What a mixed-charge helix on a YCII-related domain protein asks of a binder

How does a small protein hold a surface where greasy side chains sit among charges of both signs? That is the problem posed by this site on the YCII-related domain-containing protein from the fungus Smittium culicis. The binder is a 69-residue minibinder. Every structure and every change in ranking here is computed by a prediction model, and none has been tested by experiment.

Target sequence: MENSSQSVLANDKFYHVTIKDYTDSECIDRRMKVREPHLKELNMLIEKKTIVFAGALIGKSSSSNTNIMVGSAIVVRADNEANARKILENDQFAKNDVWDMSTFEISEIKPVLN
Starting binder sequence: SIERYYERFRYAKENVESLSGEAKIEILKEIIEAFEEELESEDLTFDDEAILEQMLDQVREALEEAESQ

The two are predicted to dock like this:
Amino acid sequence: MENSSQSVLANDKFYHVTIKDYTDSECIDRRMKVREPHLKELNMLIEKKTIVFAGALIGKSSSSNTNIMVGSAIVVRADNEANARKILENDQFAKNDVWDMSTFEISEIKPVLN
Amino acid sequence: SIERYYERFRYAKENVESLSGEAKIEILKEIIEAFEEELESEDLTFDDEAILEQMLDQVREALEEAESQ
């Protein structure tokens, strides 16, 4: 955690990230094992405004016609792309093979709200 | 709690292959009904709802397979 309050607000950039979950049948078990520390850590990053958006990616089950969560979309505030990537690589879901980090995609964005 | 439904999901995942076809179908249907009732609950967080739906999807797949035998 290198950024100060000034860097977080004034000169930081925003990165939109998508990450897919692993699709094996045991991924639910890995997710449940680390669910509490993941949610706690995520909430802390949101309070610090390091993460400014987090949401579920919705897709179709390969075995049914129902919508299920297939991954995450996250907007990270950081001074560069490498630091944004590092923040998410430290997440419990990355460390415990809930997120398939080979699917990690990152783009700098500038929020445009009217 | 989500942990209680996860325990039933684990039971299904680990144990129904050792059951007869009729007993397997009956147990899987019971689990599906319980999960569907919980999904109708207004007490679920979005994250718990998503996990329940993922578990339910796998149990439904197991039932479909059992019924095809």

The target's site centers on a helix that carries I28 and M32 beside acidic E26, D29 and E36 and basic R31 and R35. Next to it lie a strand with I68 and M69 and a loop rich in serines, S61 to S64. The binder meets the helix mainly with its own helix 1, from I2 to K13, and reaches the strand and loop with helix 3, from F46 to E61. Each design below is compared with the parent sequence, meaning the best one so far.

1. The binder's E3, in helix 1, sits near the target's E36, a like charge, while D47, in helix 3, forms a salt bridge with the target's R35. What happens with E3F and D47N together?
Result: The ranking hardly moves, and the parent sequence stays. F3 now packs against M32, but N47 makes only faint contact with R31, R35 and L39. A greasy contact gained and a charge pair lost may roughly offset each other, though the pair can't be separated.

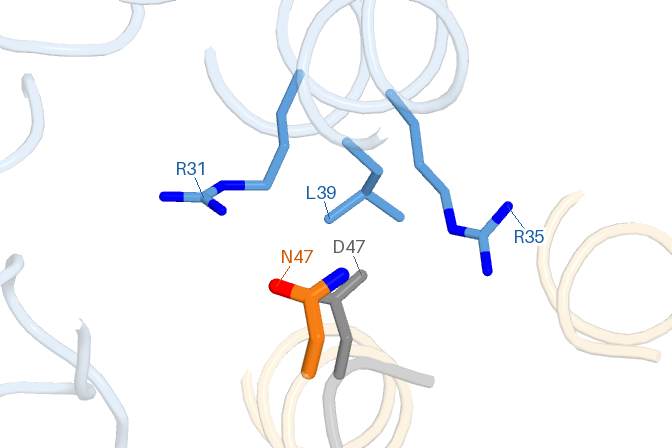
Close-up of D47N, with the old side chain in gray, the new one in orange and target residues R31, R35 and L39 in blue. Throughout, dashed lines are the polar contacts of just the one model drawn; only those that persist from model to model count as bonds in the text.

2. R60 lies in helix 3, where it grazes the target's T66 and little else. Does an aromatic ring do more there, as R60Y?
Result: No real change appears, and the parent sequence is kept. Y60 finds no lasting contact with the target. The likely reason is simply that this position sits at the margin, so its side chain matters little.

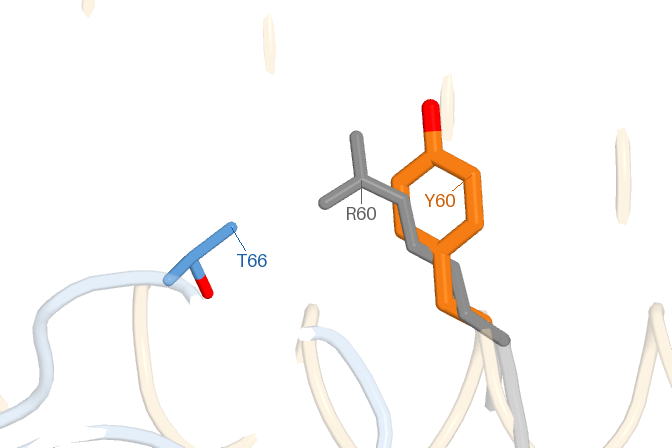
Close-up of R60Y near target residue T66.

3. Y6, in helix 1, packs on the target's I28, D29 and M32 and hydrogen-bonds to D29; E3 again sits close to E36. What follows from E3P with Y6K?
Result: The modelled interaction gets far weaker, and the parent sequence stands. The binder is no longer placed with confidence, so no new contacts can be read. Proline generally disturbs helices, and lysine lacks tyrosine's ring; either could contribute, and this design doesn't say which dominates.

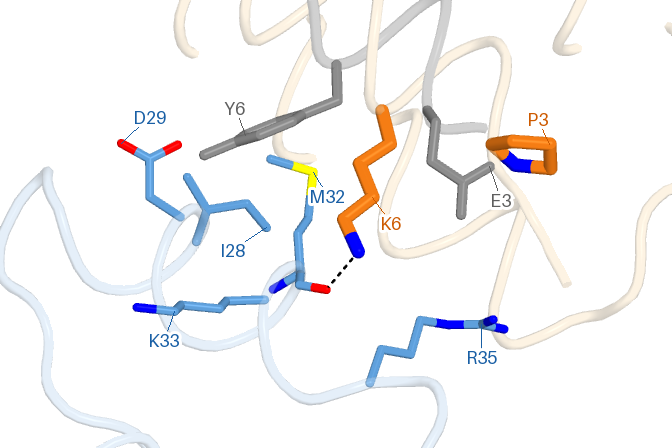
Close-up of Y6K and E3P, with target residues I28, D29, M32, K33 and R35.

4. F9, also in helix 1, packs its ring on the target's I28. Can a smaller, branched greasy side chain replace it, as F9I?
Result: This design ranks far lower, and the parent sequence is unchanged. The model gives no dependable placement, so the new contacts are unknown. Isoleucine is still greasy, which suggests that greasiness alone is not enough here and that the size or flatness of the ring counts.

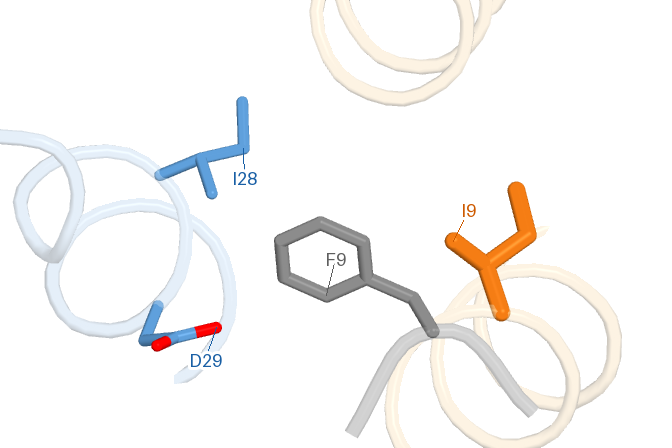
Close-up of F9I, with target residues I28 and D29.

5. At the start of helix 1, I2 packs on the target's M32, and its neighbor E3 faces the like charge of E36. How does the pair I2Y and E3D fare?
Result: Far lower in the ranking, so the parent sequence remains. Again the model settles on no reliable pose. E3D keeps the negative charge near E36, so it offers no relief there, while I2Y puts a bulkier, more polar side chain where isoleucine sat. The share of each is unresolved.

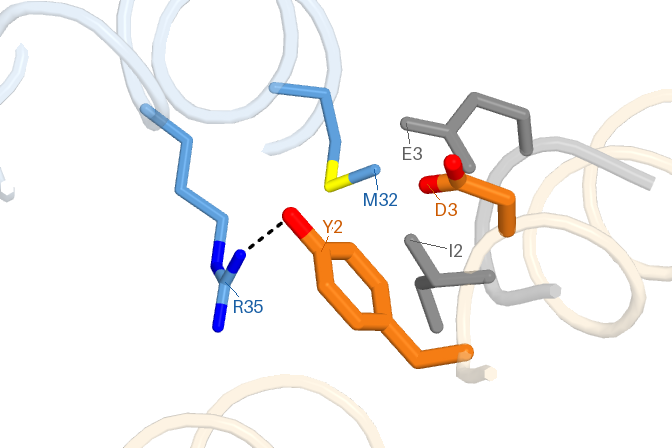
Close-up of I2Y and E3D, with target residues M32 and R35.

6. The same I2, packed on the target's M32, can also be changed alone and gently. What does I2L do?
Result: The ranking holds level, and the parent sequence is retained. L2 packs on M32 and also on R35; elsewhere M55 picks up M32 and D57 picks up I68. Leucine matches isoleucine in size and greasiness, which probably explains the tolerance, even though the added contacts bring no predicted gain.

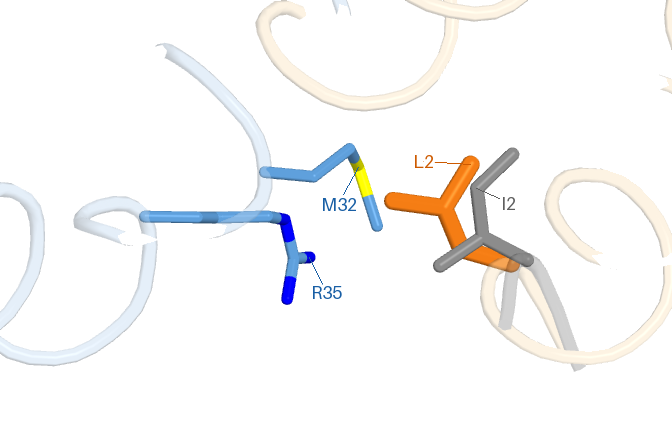
Close-up of I2L, with target residues M32 and R35.

7. K13, toward the end of helix 1's contact face, forms salt bridges with the target's E26 and D29 and a hydrogen bond to the backbone of S25. What if its charge is reversed, as K13E, alongside I2Y?
Result: The predicted binding is much weaker, and the parent sequence carries on. No trustworthy pose emerges. A glutamate facing E26 and D29 would meet like charges, a plausible cause, but I2Y is present too and may share the blame.

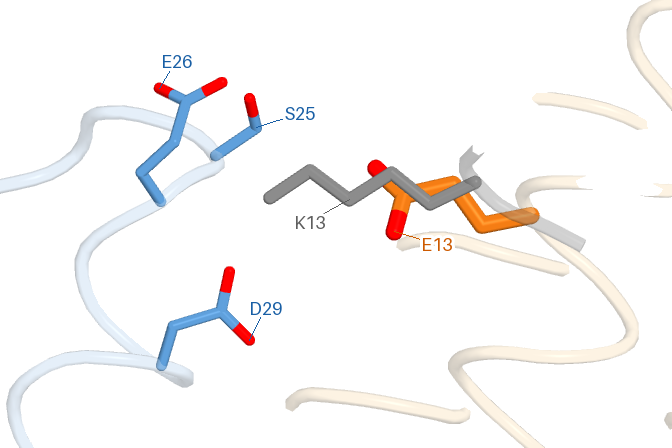
Close-up of K13E, with target residues S25, E26 and D29.

8. In helix 3, D57 hydrogen-bonds to the target's S61, S63 and S64, and Q58 packs on S25. How does the site take D57W with Q58H?
Result: The modelled interaction gets weaker, and the parent sequence is kept. W57 packs on I68 instead of bonding to the serines, H58 still packs on S25, and E61 loses its contact with S63. A large greasy ring probably suits the polar serine loop less well than a small charged group, though Q58H can't be ruled out as a contributor.

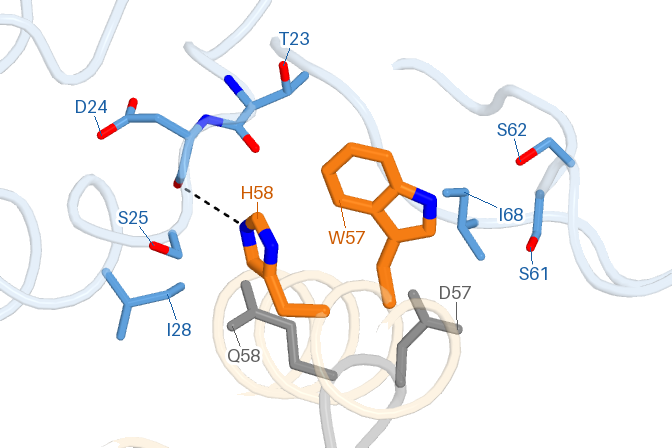
Close-up of D57W and Q58H, with target residues T23, D24, S25, I28, S61, S62 and I68.

9. Y6 packs on the target's I28, D29 and M32 and hydrogen-bonds to D29, while R10, one turn along, packs on D29 and forms a salt bridge with it. What happens with Y6V and R10H?
Result: This design falls far down the ranking, leaving the parent sequence in place. The binder has no confident position to inspect. Valine can't make the tyrosine's hydrogen bond, and histidine carries less positive charge than arginine, so D29 probably loses partners on both counts.

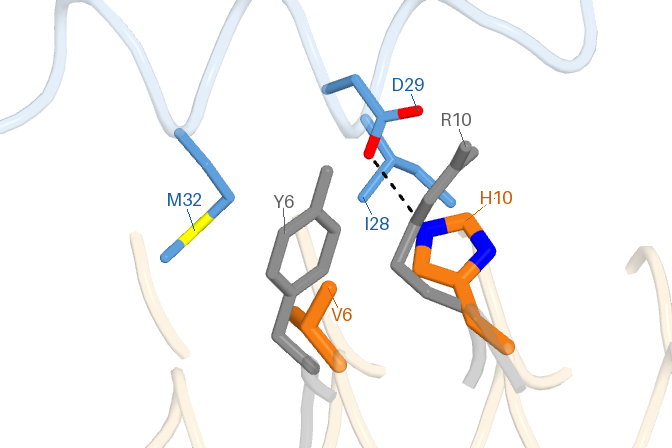
Close-up of Y6V and R10H, with target residues I28, D29 and M32.

10. F9 packs on the target's I28. If a ring is useful there, does a larger one help, as F9W?
Result: It does not; the predicted interaction is far weaker, and the parent sequence stays. The model again offers no reliable pose. Since tryptophan is aromatic and greasy too, its extra bulk is the likeliest difficulty, which points to a space of limited size.

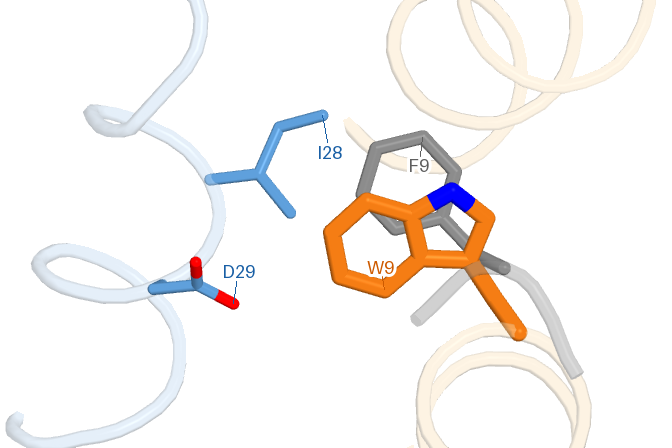
Close-up of F9W, with target residues I28 and D29.

11. E3 sits near the target's E36 with the same charge. What does E3Y do, as the only substitution?
Result: This design ranks higher and becomes the new parent sequence. Y3 packs on M32 and hydrogen-bonds to E36. A side chain that is both aromatic and able to hydrogen-bond likely serves a spot where a greasy residue and an acid lie side by side, and the like-charge clash is gone.

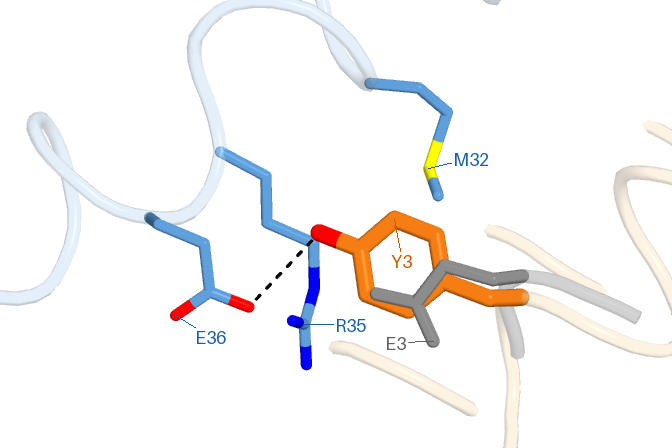
Close-up of E3Y, with target residues M32, R35 and E36.

12. K13 pairs with the target's E26 and D29 and hydrogen-bonds to the backbone of S25. Is arginine, with the same charge, an equal replacement, as K13R?
Result: Roughly equal, so the parent sequence isn't replaced. R13 keeps the salt bridge with D29 but not the contacts with E26 and S25. Elsewhere R10 loses its salt bridge with D29, I51 its packing on R31, and Q54 its packing on I28. The retained positive charge may be what keeps the ranking level despite these losses.

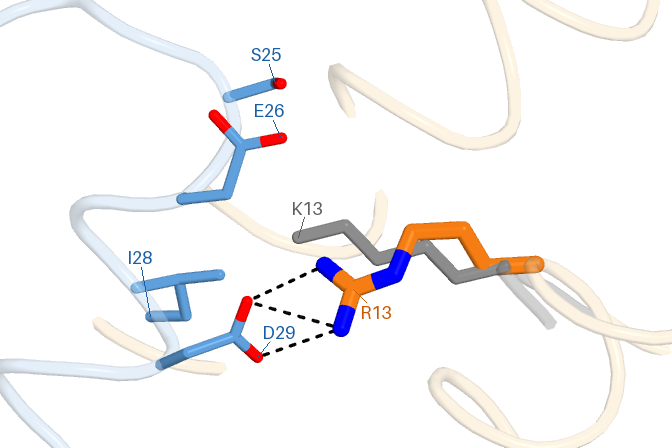
Close-up of K13R, with target residues S25, E26, I28 and D29.

13. N15 lies in helix 1 but has no lasting contact with the target. Can N15K matter from there?
Result: It ranks higher, and the substitution is carried forward in a new parent sequence. Yet K15 touches nothing on the target either, and K13 even loses its salt bridge with E26. The contacts don't explain the gain.

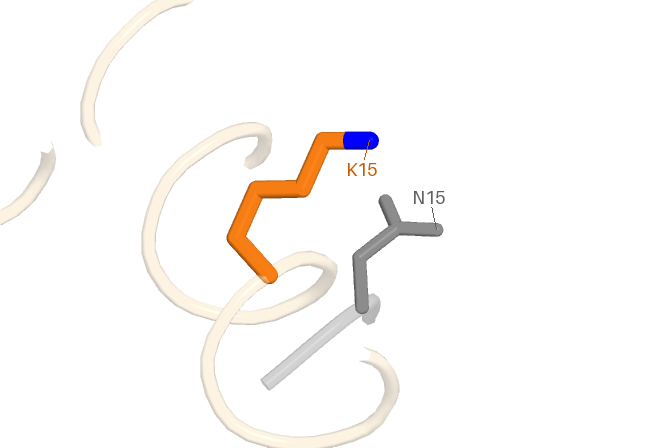
Close-up of N15K, with no target residue close enough to be drawn.

14. E42 sits in a loop away from the target, and E61, in helix 3, packs on the target's S63. What do E42G and E61K do together?
Result: The modelled interaction gets stronger, and both substitutions join the parent sequence. G42 still touches nothing, and K61 packs on S63 as E61 did. Y3 gains packing on R35, while F46 loses A56 and D47 loses its salt bridge with R35. This mixed picture gives no clear reason, and the credit can't be divided.

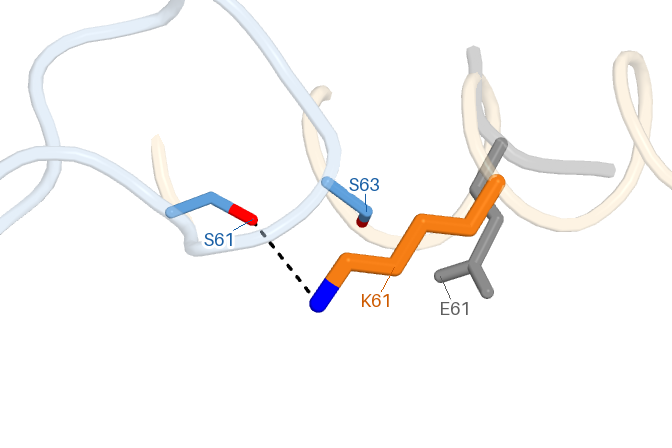
Close-up of E61K, with target residues S61 and S63.

15. Q54, in helix 3, packs on the target's I28 and M69 and hydrogen-bonds to the backbone of M69; V16, in helix 1, touches nothing. What becomes of V16G with Q54V?
Result: The ranking is essentially unchanged, and the parent sequence stays. V54 keeps the packing but not the hydrogen bond. D47 regains its salt bridge with R35 and I51 packs there too, while Y3 loses R35 and both Y6 and Q58 lose I28. Gains and losses may cancel.

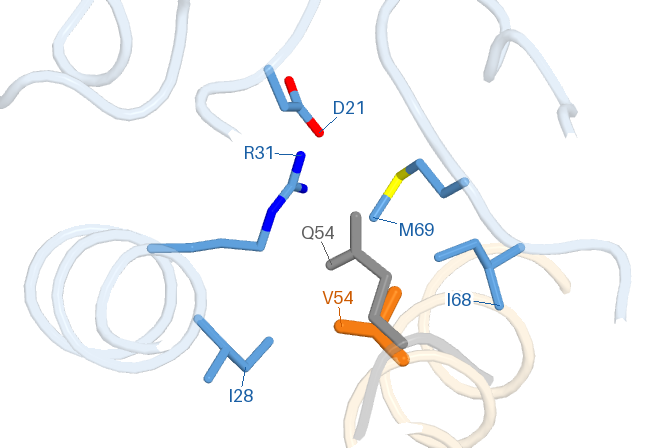
Close-up of Q54V, with target residues D21, I28, R31, I68 and M69.

16. F9 still packs on the target's I28. Does leucine, flexible and greasy, hold the place, as F9L?
Result: The design ranks lower, and the parent sequence is kept. L9 does pack on I28, and D47 and I51 gain contacts with R35, but I2 loses M32 and Y3 loses its packing and hydrogen bond with R35. Leucine probably fills the space less well than a ring does.

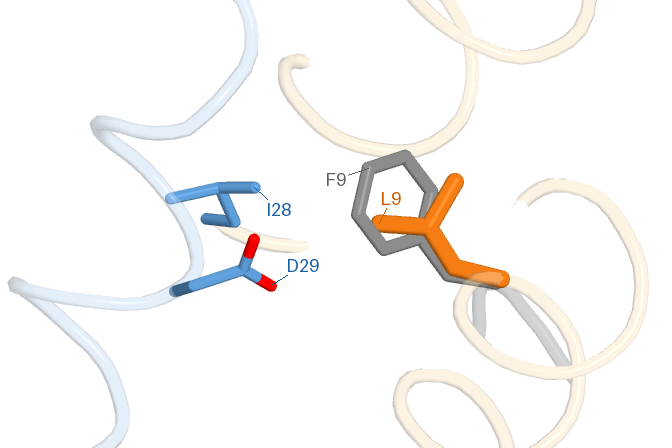
Close-up of F9L, with target residues I28 and D29.

The overall best is therefore the parent sequence from design 14, with E3Y, N15K, E42G and E61K. It is predicted to rank far higher than the starting binder, and the model places it with confidence.

Final binder sequence: SIYRYYERFRYAKEKVESLSGEAKIEILKEIIEAFEEELESGDLTFDDEAILEQMLDQVRKALEEAESQ

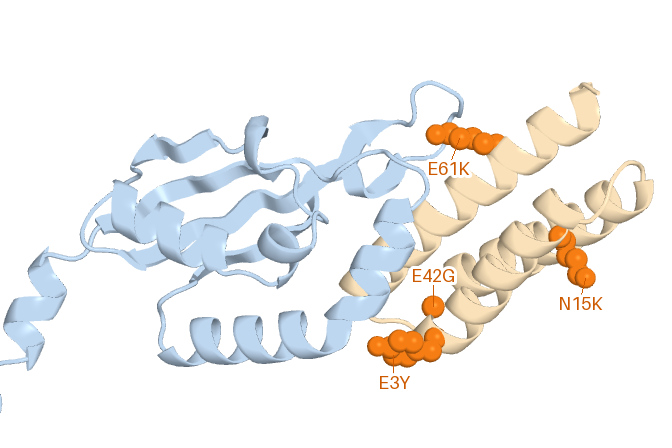
The whole final complex, with the target in pale blue, the binder in pale orange and the side chains that differ from the start as orange spheres.

What does this target want from a binder? The predictions favor a helix 1 that alternates greasy and polar contacts along the target's helix. Position 2 wants a medium-sized greasy side chain for M32: isoleucine and leucine do equally well, while tyrosine appears only in pairs that fail badly. Position 3 favors tyrosine, which in the final model packs on M32 and R35 and hydrogen-bonds to R35 and E36. Position 9 is the strictest tested: phenylalanine outranks isoleucine, leucine and tryptophan, each tried alone.

Opposite D29, the predictions favor keeping Y6 and R10, although their replacements were never tried separately. Position 13 wants a positive charge, with lysine and arginine level; a negative one is best avoided, with the caution that it was tested only alongside I2Y.

On helix 3, A50, I51 and M55 supply greasy packing, and D48 pairs with R35. At position 54, packing seems to matter more than the hydrogen bond, since valine holds level, though it came with V16G. D57 suits the serine loop, and a bulky ring there looks unwise, again with a partner substitution in play. Finally, N15K ranks higher without touching the target, so contacts alone don't account for everything the model rewards.